Edits to a minibinder against a bacterial DUF222 domain-containing protein

The target is a DUF222 domain-containing protein from Bacteria.

Target sequence: MPDHDPDHREQTPPTMSRRTRQALEQLERDVLEARRLGNAVAGHPHIDRRVFELTKIAVARIDRNPSLVQAGLDNIERWTRQKGGYVPLCHAEWKALIEERPWPELRTLLLQDNDEGQRLRSSHPSSGPEFVTEKERATIHAMIPSEWRPK

Starting binder sequence: MSREERRRLRARYLALAEALDAQHDKLLAVIETGFPEEVRERLRKRLGRAFQEIAEELLRGYRAAS

Predicted starting complex, target first:
């Protein structure tokens, strides 16, 4: 048996067993196969349109008060703590964007009317009532019902 | 590598990142409901560290394909 520093061994996370790592590797294979088989399936256009309209409302608030961008970083930090230090790729991307780019550039990225804009909007950390009120959210959901389709 | 191959590789890394986050959330829920409070913070941090190691590898691959 190899001789290990007990303090280092005790710091090794016991919650990530070999069995868990093997399960994640299997999940990777399964997701890749599922993506290959299903990537042509049409999305839910009403959800994407709702997110776009809600994003426009948030953008208008940030235009009037650019310090609200910091609340998005605060959200990422809070979610990271809730996850024990794990930062999903989408949040790592947004953190870098917010830290490295001025608001006009972020605004342009968020308002792109294309697949990349849709992808970025779906994970935008500027969420919550300081960005879009409950009444505004309800109004957008009512205007874009689940049967909504683009022209 | 062609632009088409890069685009497919990016999509693969994004799909893996979504799956990783979903699996993390499932395991976090087990911690929150299946363990005494006195150990939950320690377990959350150990889970987060393990997933973050995988996440950083995925991020490097995603950036290289971008």
């Amino acid at each position: 048996m190899p001789d290990h520093d007990p303090d280092h061994r005790e710091q090794t996370p016991p919650t990530m067993s070999r069995r868990t790592r093997q399960a994640l590797e299997q999940l990777e294979r399964d997701v890749l196969e599922a993506r290959r088989l299903g990537n042509a399936v049409a999305g839910h256009p009403h959800i994407d349109r709702r997110v776009f309209e809600l994003t426009k409302i948030a953008v208008a608030r940030i235009d009037r008060n650019p310090s609200l961008v910091q609340a998005g970083l605060d959200n990422i930090e809070r979610w990271t703590r809730q996850k024990g230090g794990y930062v999903p790729l989408c949040h790592a991307e947004w953190k870098a964007l917010i830290e490295e780019r001025p608001w006009p550039e972020l605004r342009t990225l968020l308002l792109q009317d294309n697949d990349e804009g849709q992808r970025l909007r779906s994970s935008h950390p500027s969420s919550g009532p300081e960005f879009v009120t409950e009444k505004e959210r309800a109004t957008i959901h009512a205007m874009i019902p689940s049967e909504w389709r683009p022209k | 590598m062609s632009r088409e191959e890069r685009r497919r590789l990016r999509a693969r890394y994004l799909a893996l990142a979504e799956a990783l986050d979903a699996q993390h959330d499932k395991l976090l829920a087990v911690i929150e409901t299946g363990f005494p409070e006195e150990v939950r913070e320690r377990l959350r941090k150990r889970l987060g560290r393990a997933f973050q190691e995988i996440a950083e590898e995925l991020l490097r691959g995603y950036r290289a394909a971008s």

All structures and binding effects described here are predictions, obtained by evaluating modelled interfaces rather than by measurement.

The first mutant carries D25Y and R44Q and ranks far lower than the starting design, which remains the template (the best design so far). In the template, binder D25 on helix 1 forms a salt bridge with target K83, while binder R44 on helix 2 only grazes the target's Q82 to G84 stretch. Tyrosine has no charge to offer the lysine, so loss of that pairing is a plausible cause. The mutant cannot be placed reliably on the target, however, and the two edits cannot be separated.

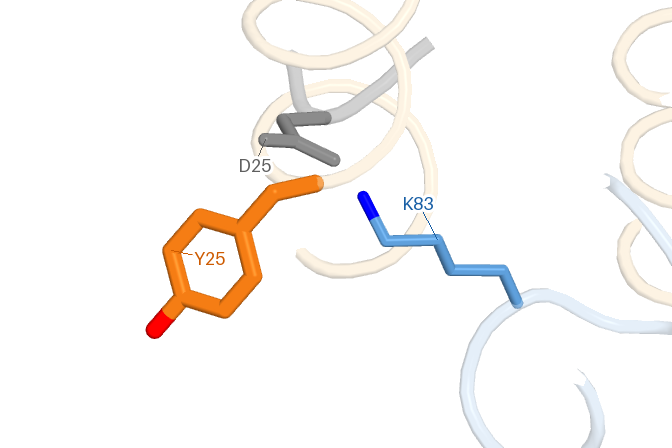
D25Y near target K83, with the mutant overlaid on the template's pose, the old side chain in gray, the new one in orange and target residues in blue. In every panel, a dashed line is a polar contact in that particular model; the text counts only contacts that most of the models share.

With A17E and L59T, the binder underperforms the template by a wide margin in silico. Binder A17 on helix 1 and L59 on helix 2 both lie against target L89. The edits bring a charge and a smaller, more polar side chain to this leucine, which probably spoils a shared hydrophobic contact. No dependable binding mode emerges.

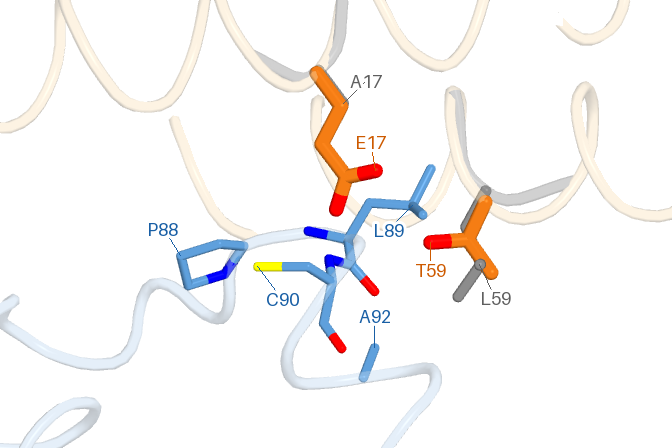
A17E and L59T overlaid on the template's pose, with target P88, L89, C90 and A92.

The combination of R12N and D21E is strongly disfavored by the calculation. In the template, binder R12 pairs with target E28, and binder D21 forms a salt bridge with target K83, hydrogen-bonds to Y86 through the backbone and rests against P88. Asparagine gives up the charge at position 12. Glutamate keeps the charge at 21 but carries it one carbon farther out, which may not suit so closely fitted a site. The mutant's placement is too uncertain to confirm this.

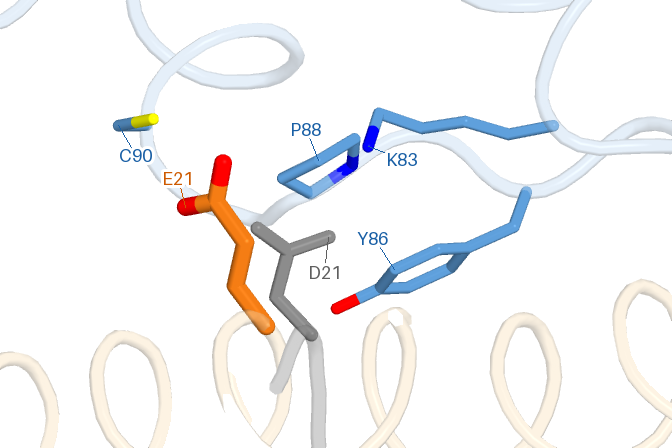
D21E with target K83, Y86, P88 and C90.

The H24D and L58Y mutant scores far below the template. Binder H24, on helix 1, sits against target K83 and Y86, whereas binder L58, on helix 2, makes only marginal contact with target L89. Aspartate might seem a natural partner for the lysine, but it lacks a broad surface to lay against the tyrosine ring and the lysine's hydrocarbon chain. The added bulk at 58 could also contribute, and the model yields no trustworthy complex.

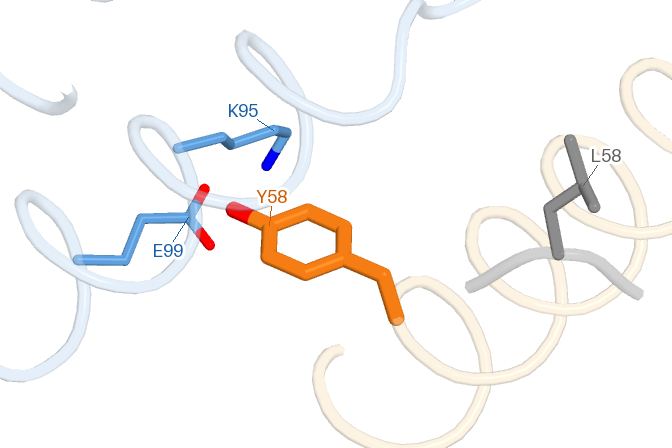
L58Y overlaid on the template's pose, with target K95 and E99.

Introducing L20K and L58P gives what is expected to be a much weaker binder, with no well-defined position on the target. Binder L20 normally nestles against target L24 and Y86, where a lysine charge would be costly to bury. Proline at 58 removes little direct contact but is likely to distort helix 2. Either effect could be sufficient.

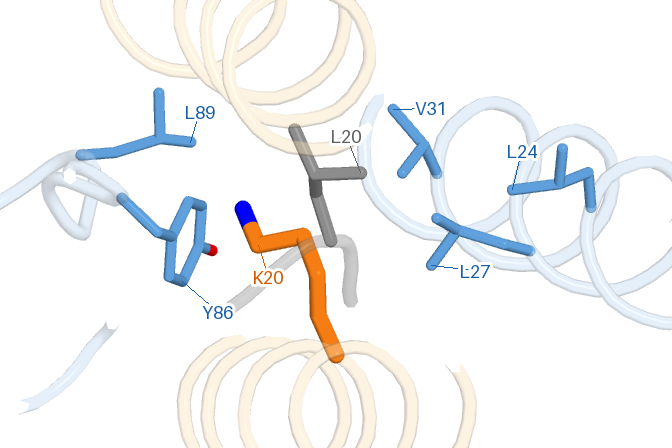
L20K with target L24, L27, V31, Y86 and L89.

A mutant bearing L16S and L43S ranks much lower than the template and fails to dock convincingly. Binder L16 on helix 1 lies along target E28, and serine would cover far less of that target helix. Binder L43 on helix 2 has no persistent contact with the target, so any effect there is presumably indirect, perhaps through the binder's own fold.

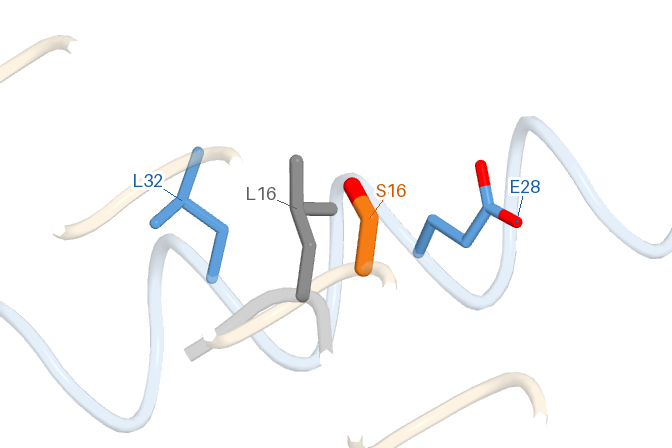
L16S with target E28 and L32.

The calculation heavily disfavors D25E with F51R. Glutamate at binder position 25 could in principle retain the salt bridge to target K83. The change on helix 2 is more drastic, because binder F51 contacts target L24 and Y86, and arginine brings a charge to this largely nonpolar patch. That makes F51R the likelier culprit, although neither edit is isolated and the mutant's pose is unresolved.

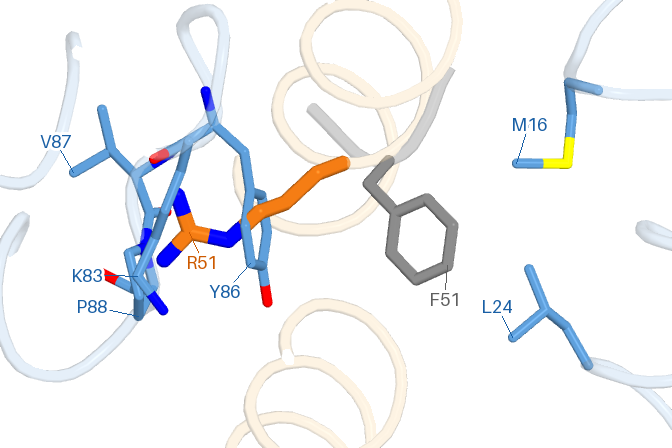
F51R overlaid on the template's pose, with target M16, L24, K83, Y86, V87 and P88.

Pairing H24R with A55G produces a mutant that greatly underperforms in silico. Binder H24 and A55 approach target Y86 from helix 1 and helix 2, respectively. Arginine would put a positive charge beside target K83, while glycine removes the methyl group that touches the tyrosine and tends to loosen a helix. These explanations rest on the template, since the mutant has no credible bound arrangement.

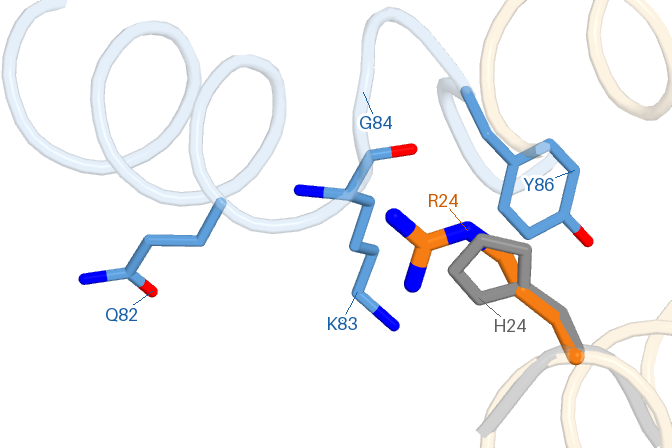
H24R overlaid on the template's pose, with target Q82, K83, G84 and Y86.

The R12E and A55D mutant also scores well below the template, and its orientation on the target is undetermined. Reversing the charge at binder position 12 would turn the salt bridge with target E28 into a repulsion. Aspartate at 55 would press a carboxylate against target Y86, where alanine offers a small neutral surface. Both changes are plausible liabilities.

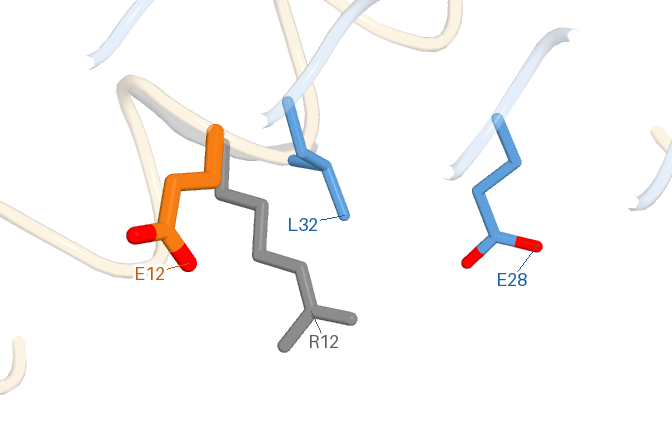
R12E overlaid on the template's pose, with target E28 and L32.

With H24F and A55S, the binder outperforms the template in silico, and this mutant becomes the new template. Binder F24 keeps the histidine's contacts with target K83 and Y86, now through a larger, nonpolar ring. Binder S55 still touches Y86 and adds a hydrogen bond to the backbone of target V87. The pose shifts, and the binder loses the contact of A15 with target R35, the backbone hydrogen bond of D21 to target Y86 and the salt bridge of D25 with target K83. A closer fit around the target's Y86 loop appears to outweigh these losses, though the credit belongs to the pair of edits.

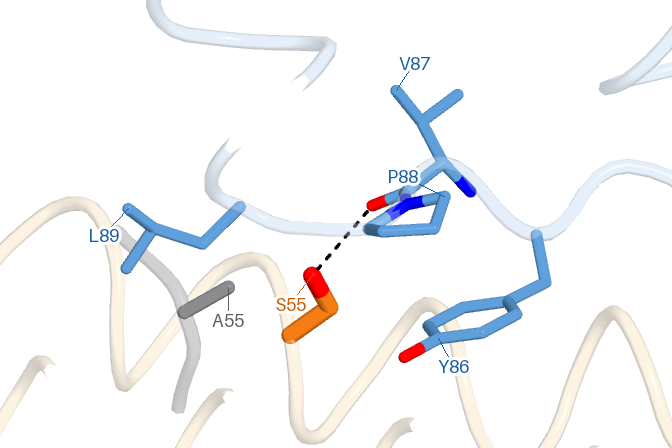
A55S with target Y86, V87, P88 and L89.

Adding E57M and Y62R to this template yields a mutant that ranks far lower. Both positions are on binder helix 2. Before the edits, E57 lies against target M16 and T20, while Y62 contacts target L89 and E93 and hydrogen-bonds to E93 and R119. Neither replacement stays in contact with the target. Binder S55 also loses its hold on target Y86 and V87, and the return of the salt bridge between binder D25 and target K83 does not compensate. This part of helix 2 seems to disengage, possibly because arginine replaces the ring poorly and is repelled by target R119.

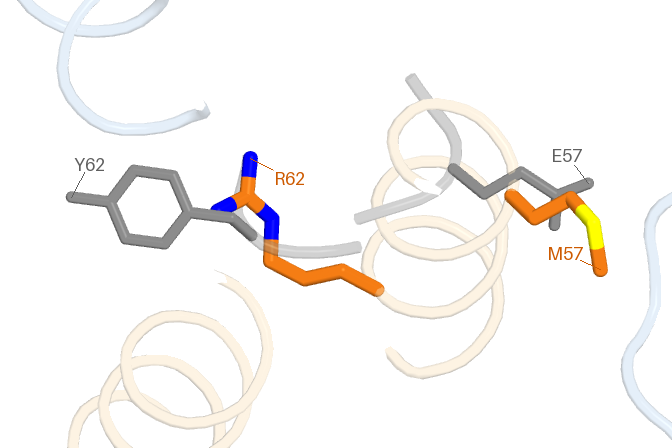
Y62R and E57M, with the old binder overlaid on the new pose and no target residue near enough to be drawn.

The F24L and Y62I mutant is predicted to bind much more weakly than the template and settles into no reliable pose. Each edit exchanges a binder ring for a branched aliphatic side chain, at target K83 and Y86 for position 24 and at target L89 and E93 for position 62. Isoleucine also cannot make the tyrosine's hydrogen bonds. Hydrophobicity alone is apparently insufficient at one or both sites, and shape or reach may matter.

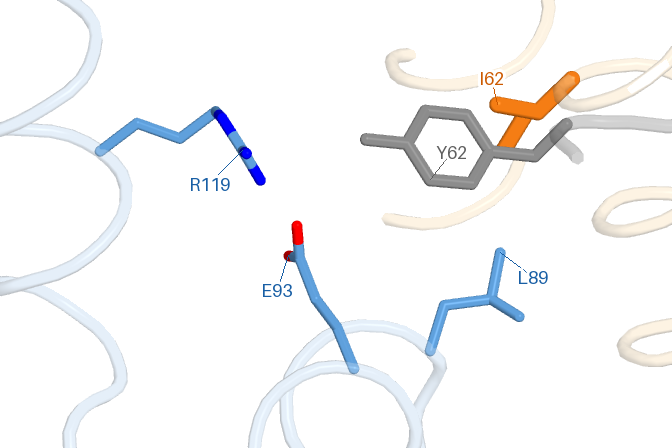
Y62I with target L89, E93 and R119.

Together, F24R and E57D are strongly disfavored. Arginine at binder position 24 again places like charges together at target K83, this time at the expense of the phenyl ring against Y86. Aspartate at 57 is shorter than glutamate and may fall short of target M16 and T20. The modelled complex is too uncertain to show which matters more.

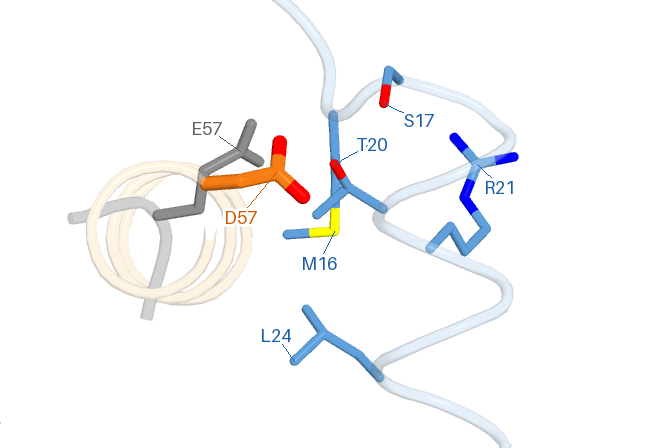
E57D overlaid on the template's pose, with target M16, S17, T20, R21 and L24.

The mutant with R12Q and A15V scores about level with the template, which is retained. On binder helix 1, Q12 loses the arginine's salt bridge with target E28 and makes no lasting contact. Meanwhile V15 rests against target V31, whereas the alanine only brushes V31 and R35. The new hydrophobic contact may offset the lost charge pair, or both may be minor. The salt bridge is evidently dispensable here, which suggests that its loss alone does not explain the earlier mutants containing R12N or R12E.

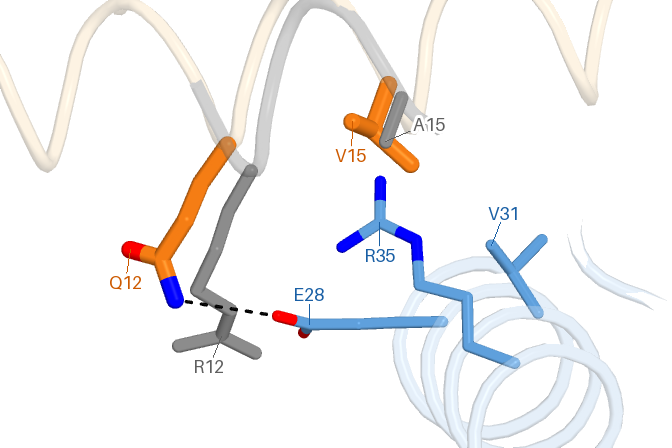
R12Q and A15V with target E28, V31 and R35.

Combining F24Y and S55W gives a mutant that ranks far below the template and lacks a convincing binding mode. Tyrosine adds only a hydroxyl to the binder ring beside target K83 and Y86. Tryptophan at 55 removes the serine's hydrogen bond to the target V87 backbone and puts a very large group where small ones have fitted. Crowding against the target loop is a likely explanation, but a cost from the hydroxyl cannot be excluded.

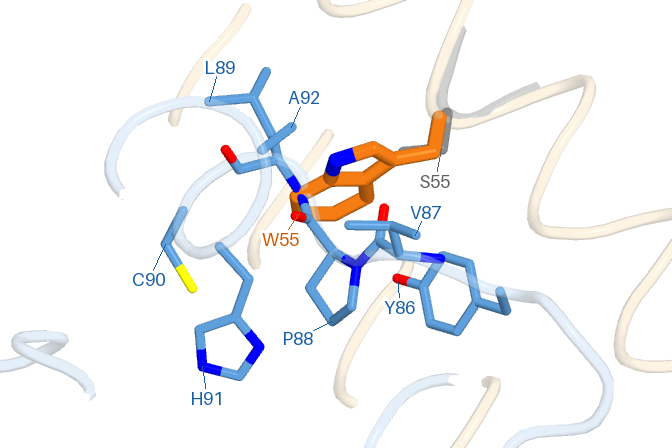
S55W overlaid on the template's pose, with the target stretch from Y86 to A92.

The E57Y and Y62F mutant is favored by the calculation and takes over as the template. Binder Y57 contacts target M16 and L24, in place of the glutamate's M16 and T20, while binder E53 gains a hydrogen bond to T20. Binder F62 remains against target L89 and E93 but gives up the hydrogen bonds to E93 and R119. An aromatic ring probably suits the nonpolar M16 and L24 surface better than a carboxylate does, and the ring at 62 seems to matter more than its hydroxyl. The separate contributions of the edits are unknown.

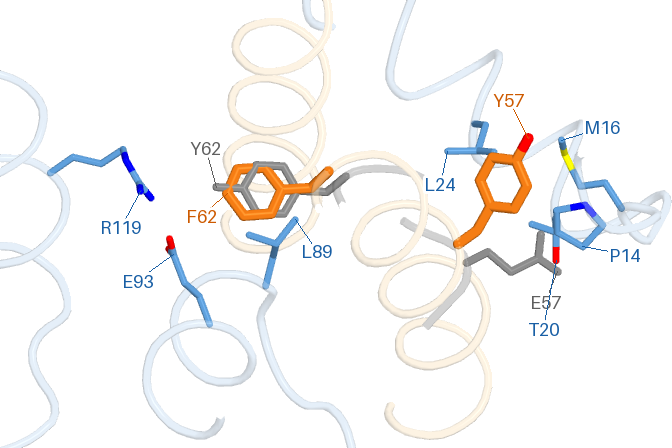
Y62F and E57Y with target P14, M16, T20, L24, L89, E93 and R119.

With L28Y and R44K, the binder underperforms the new template severely in silico and cannot be positioned with confidence. Binder L28 on helix 1 only skims target Q82, and binder R44 is similarly peripheral to target Q82, K83 and G84. Such light contacts do not explain so large a drop.

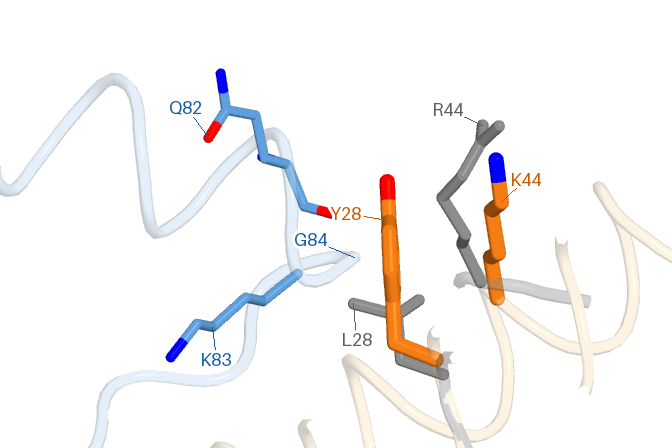
L28Y and R44K overlaid on the template's pose, with target Q82, K83 and G84.

The edits D21V and F24W are expected to make a far weaker binder. Valine at binder position 21 cannot maintain the aspartate's salt bridge with target K83 and may fit differently against P88. Tryptophan at 24 may be too large for the space beside target K83 and Y86. Both edits thus affect the same lysine, and no dependable complex is obtained.

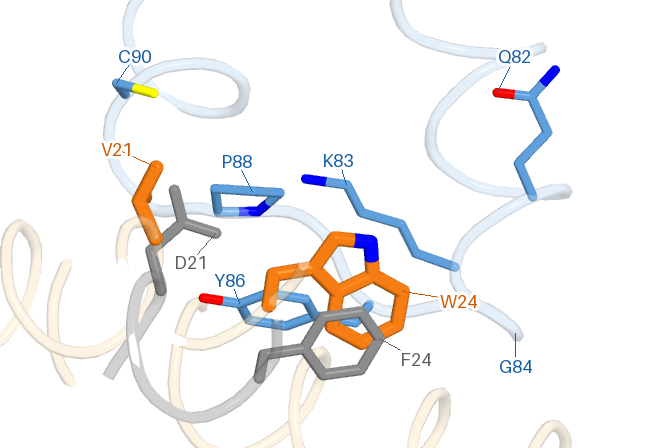
F24W and D21V overlaid on the template's pose, with target Q82, K83, G84, Y86, P88 and C90.

The F24M and K45E mutant ranks about the same as the template and is not carried forward. Binder M24 preserves the contacts with target K83 and Y86, and binder L28 now reaches K83 as well. Position 45, on helix 2, has only slight contact with target G84 whichever charge it bears. A ring is therefore not essential at 24 in this setting, perhaps because flexible methionine can adapt to the same surface.

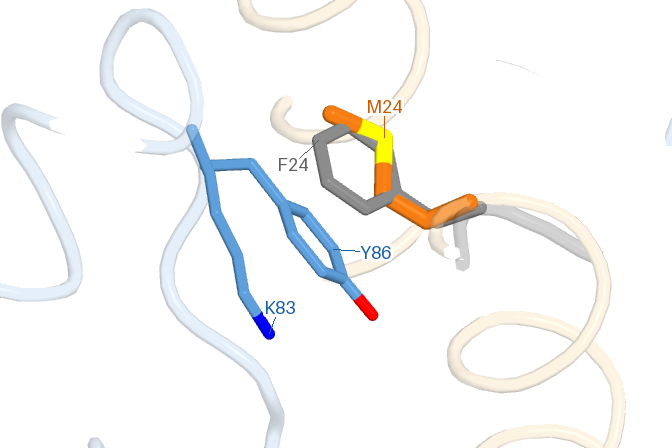
F24M with target K83 and Y86.

The best design overall carries H24F, A55S, E57Y and Y62F. It ranks far higher than the starting design, and its interface is predicted with confidence.

Final binder sequence: MSREERRRLRARYLALAEALDAQFDKLLAVIETGFPEEVRERLRKRLGRAFQEISEYLLRGFRAAS

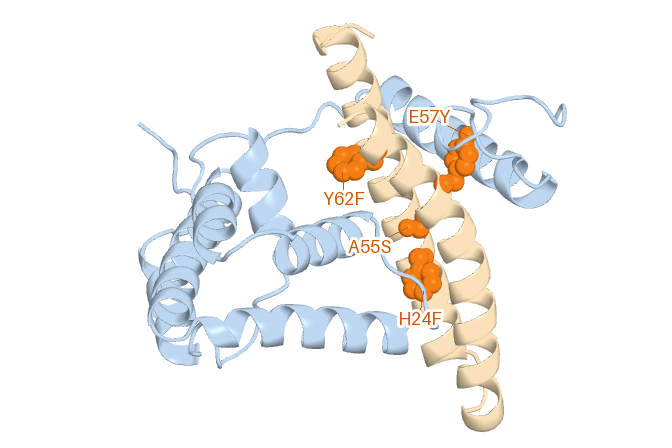
The final complex, with the target in pale blue, the binder in pale orange and the side chains that differ from the start as orange spheres.

The predictions favor a binder that surrounds target Y86 with nonpolar side chains, namely L20, F51 and phenylalanine or methionine at 24. Beside these, binder Q52 and the small S55 hydrogen-bond to the target V87 backbone, and binder D21 pairs with target K83. Hydrophobic cover extends over target M16, L24, L27 and V31 through binder Y57, I54, A19 and L16, and over target L89 and A92 through binder A17, F62 and L59. The binder's salt bridges from R12 and D25 and the hydroxyl at 62 appear dispensable. Because every mutant combines two edits, the cautions apply less firmly to any single position. The calculations disfavor mutants that put charge at binder positions 17, 20, 24, 51 or 55, replace D21, place glycine or tryptophan at 55, shrink L16 or L59, remove the ring at 62, or insert proline into helix 2.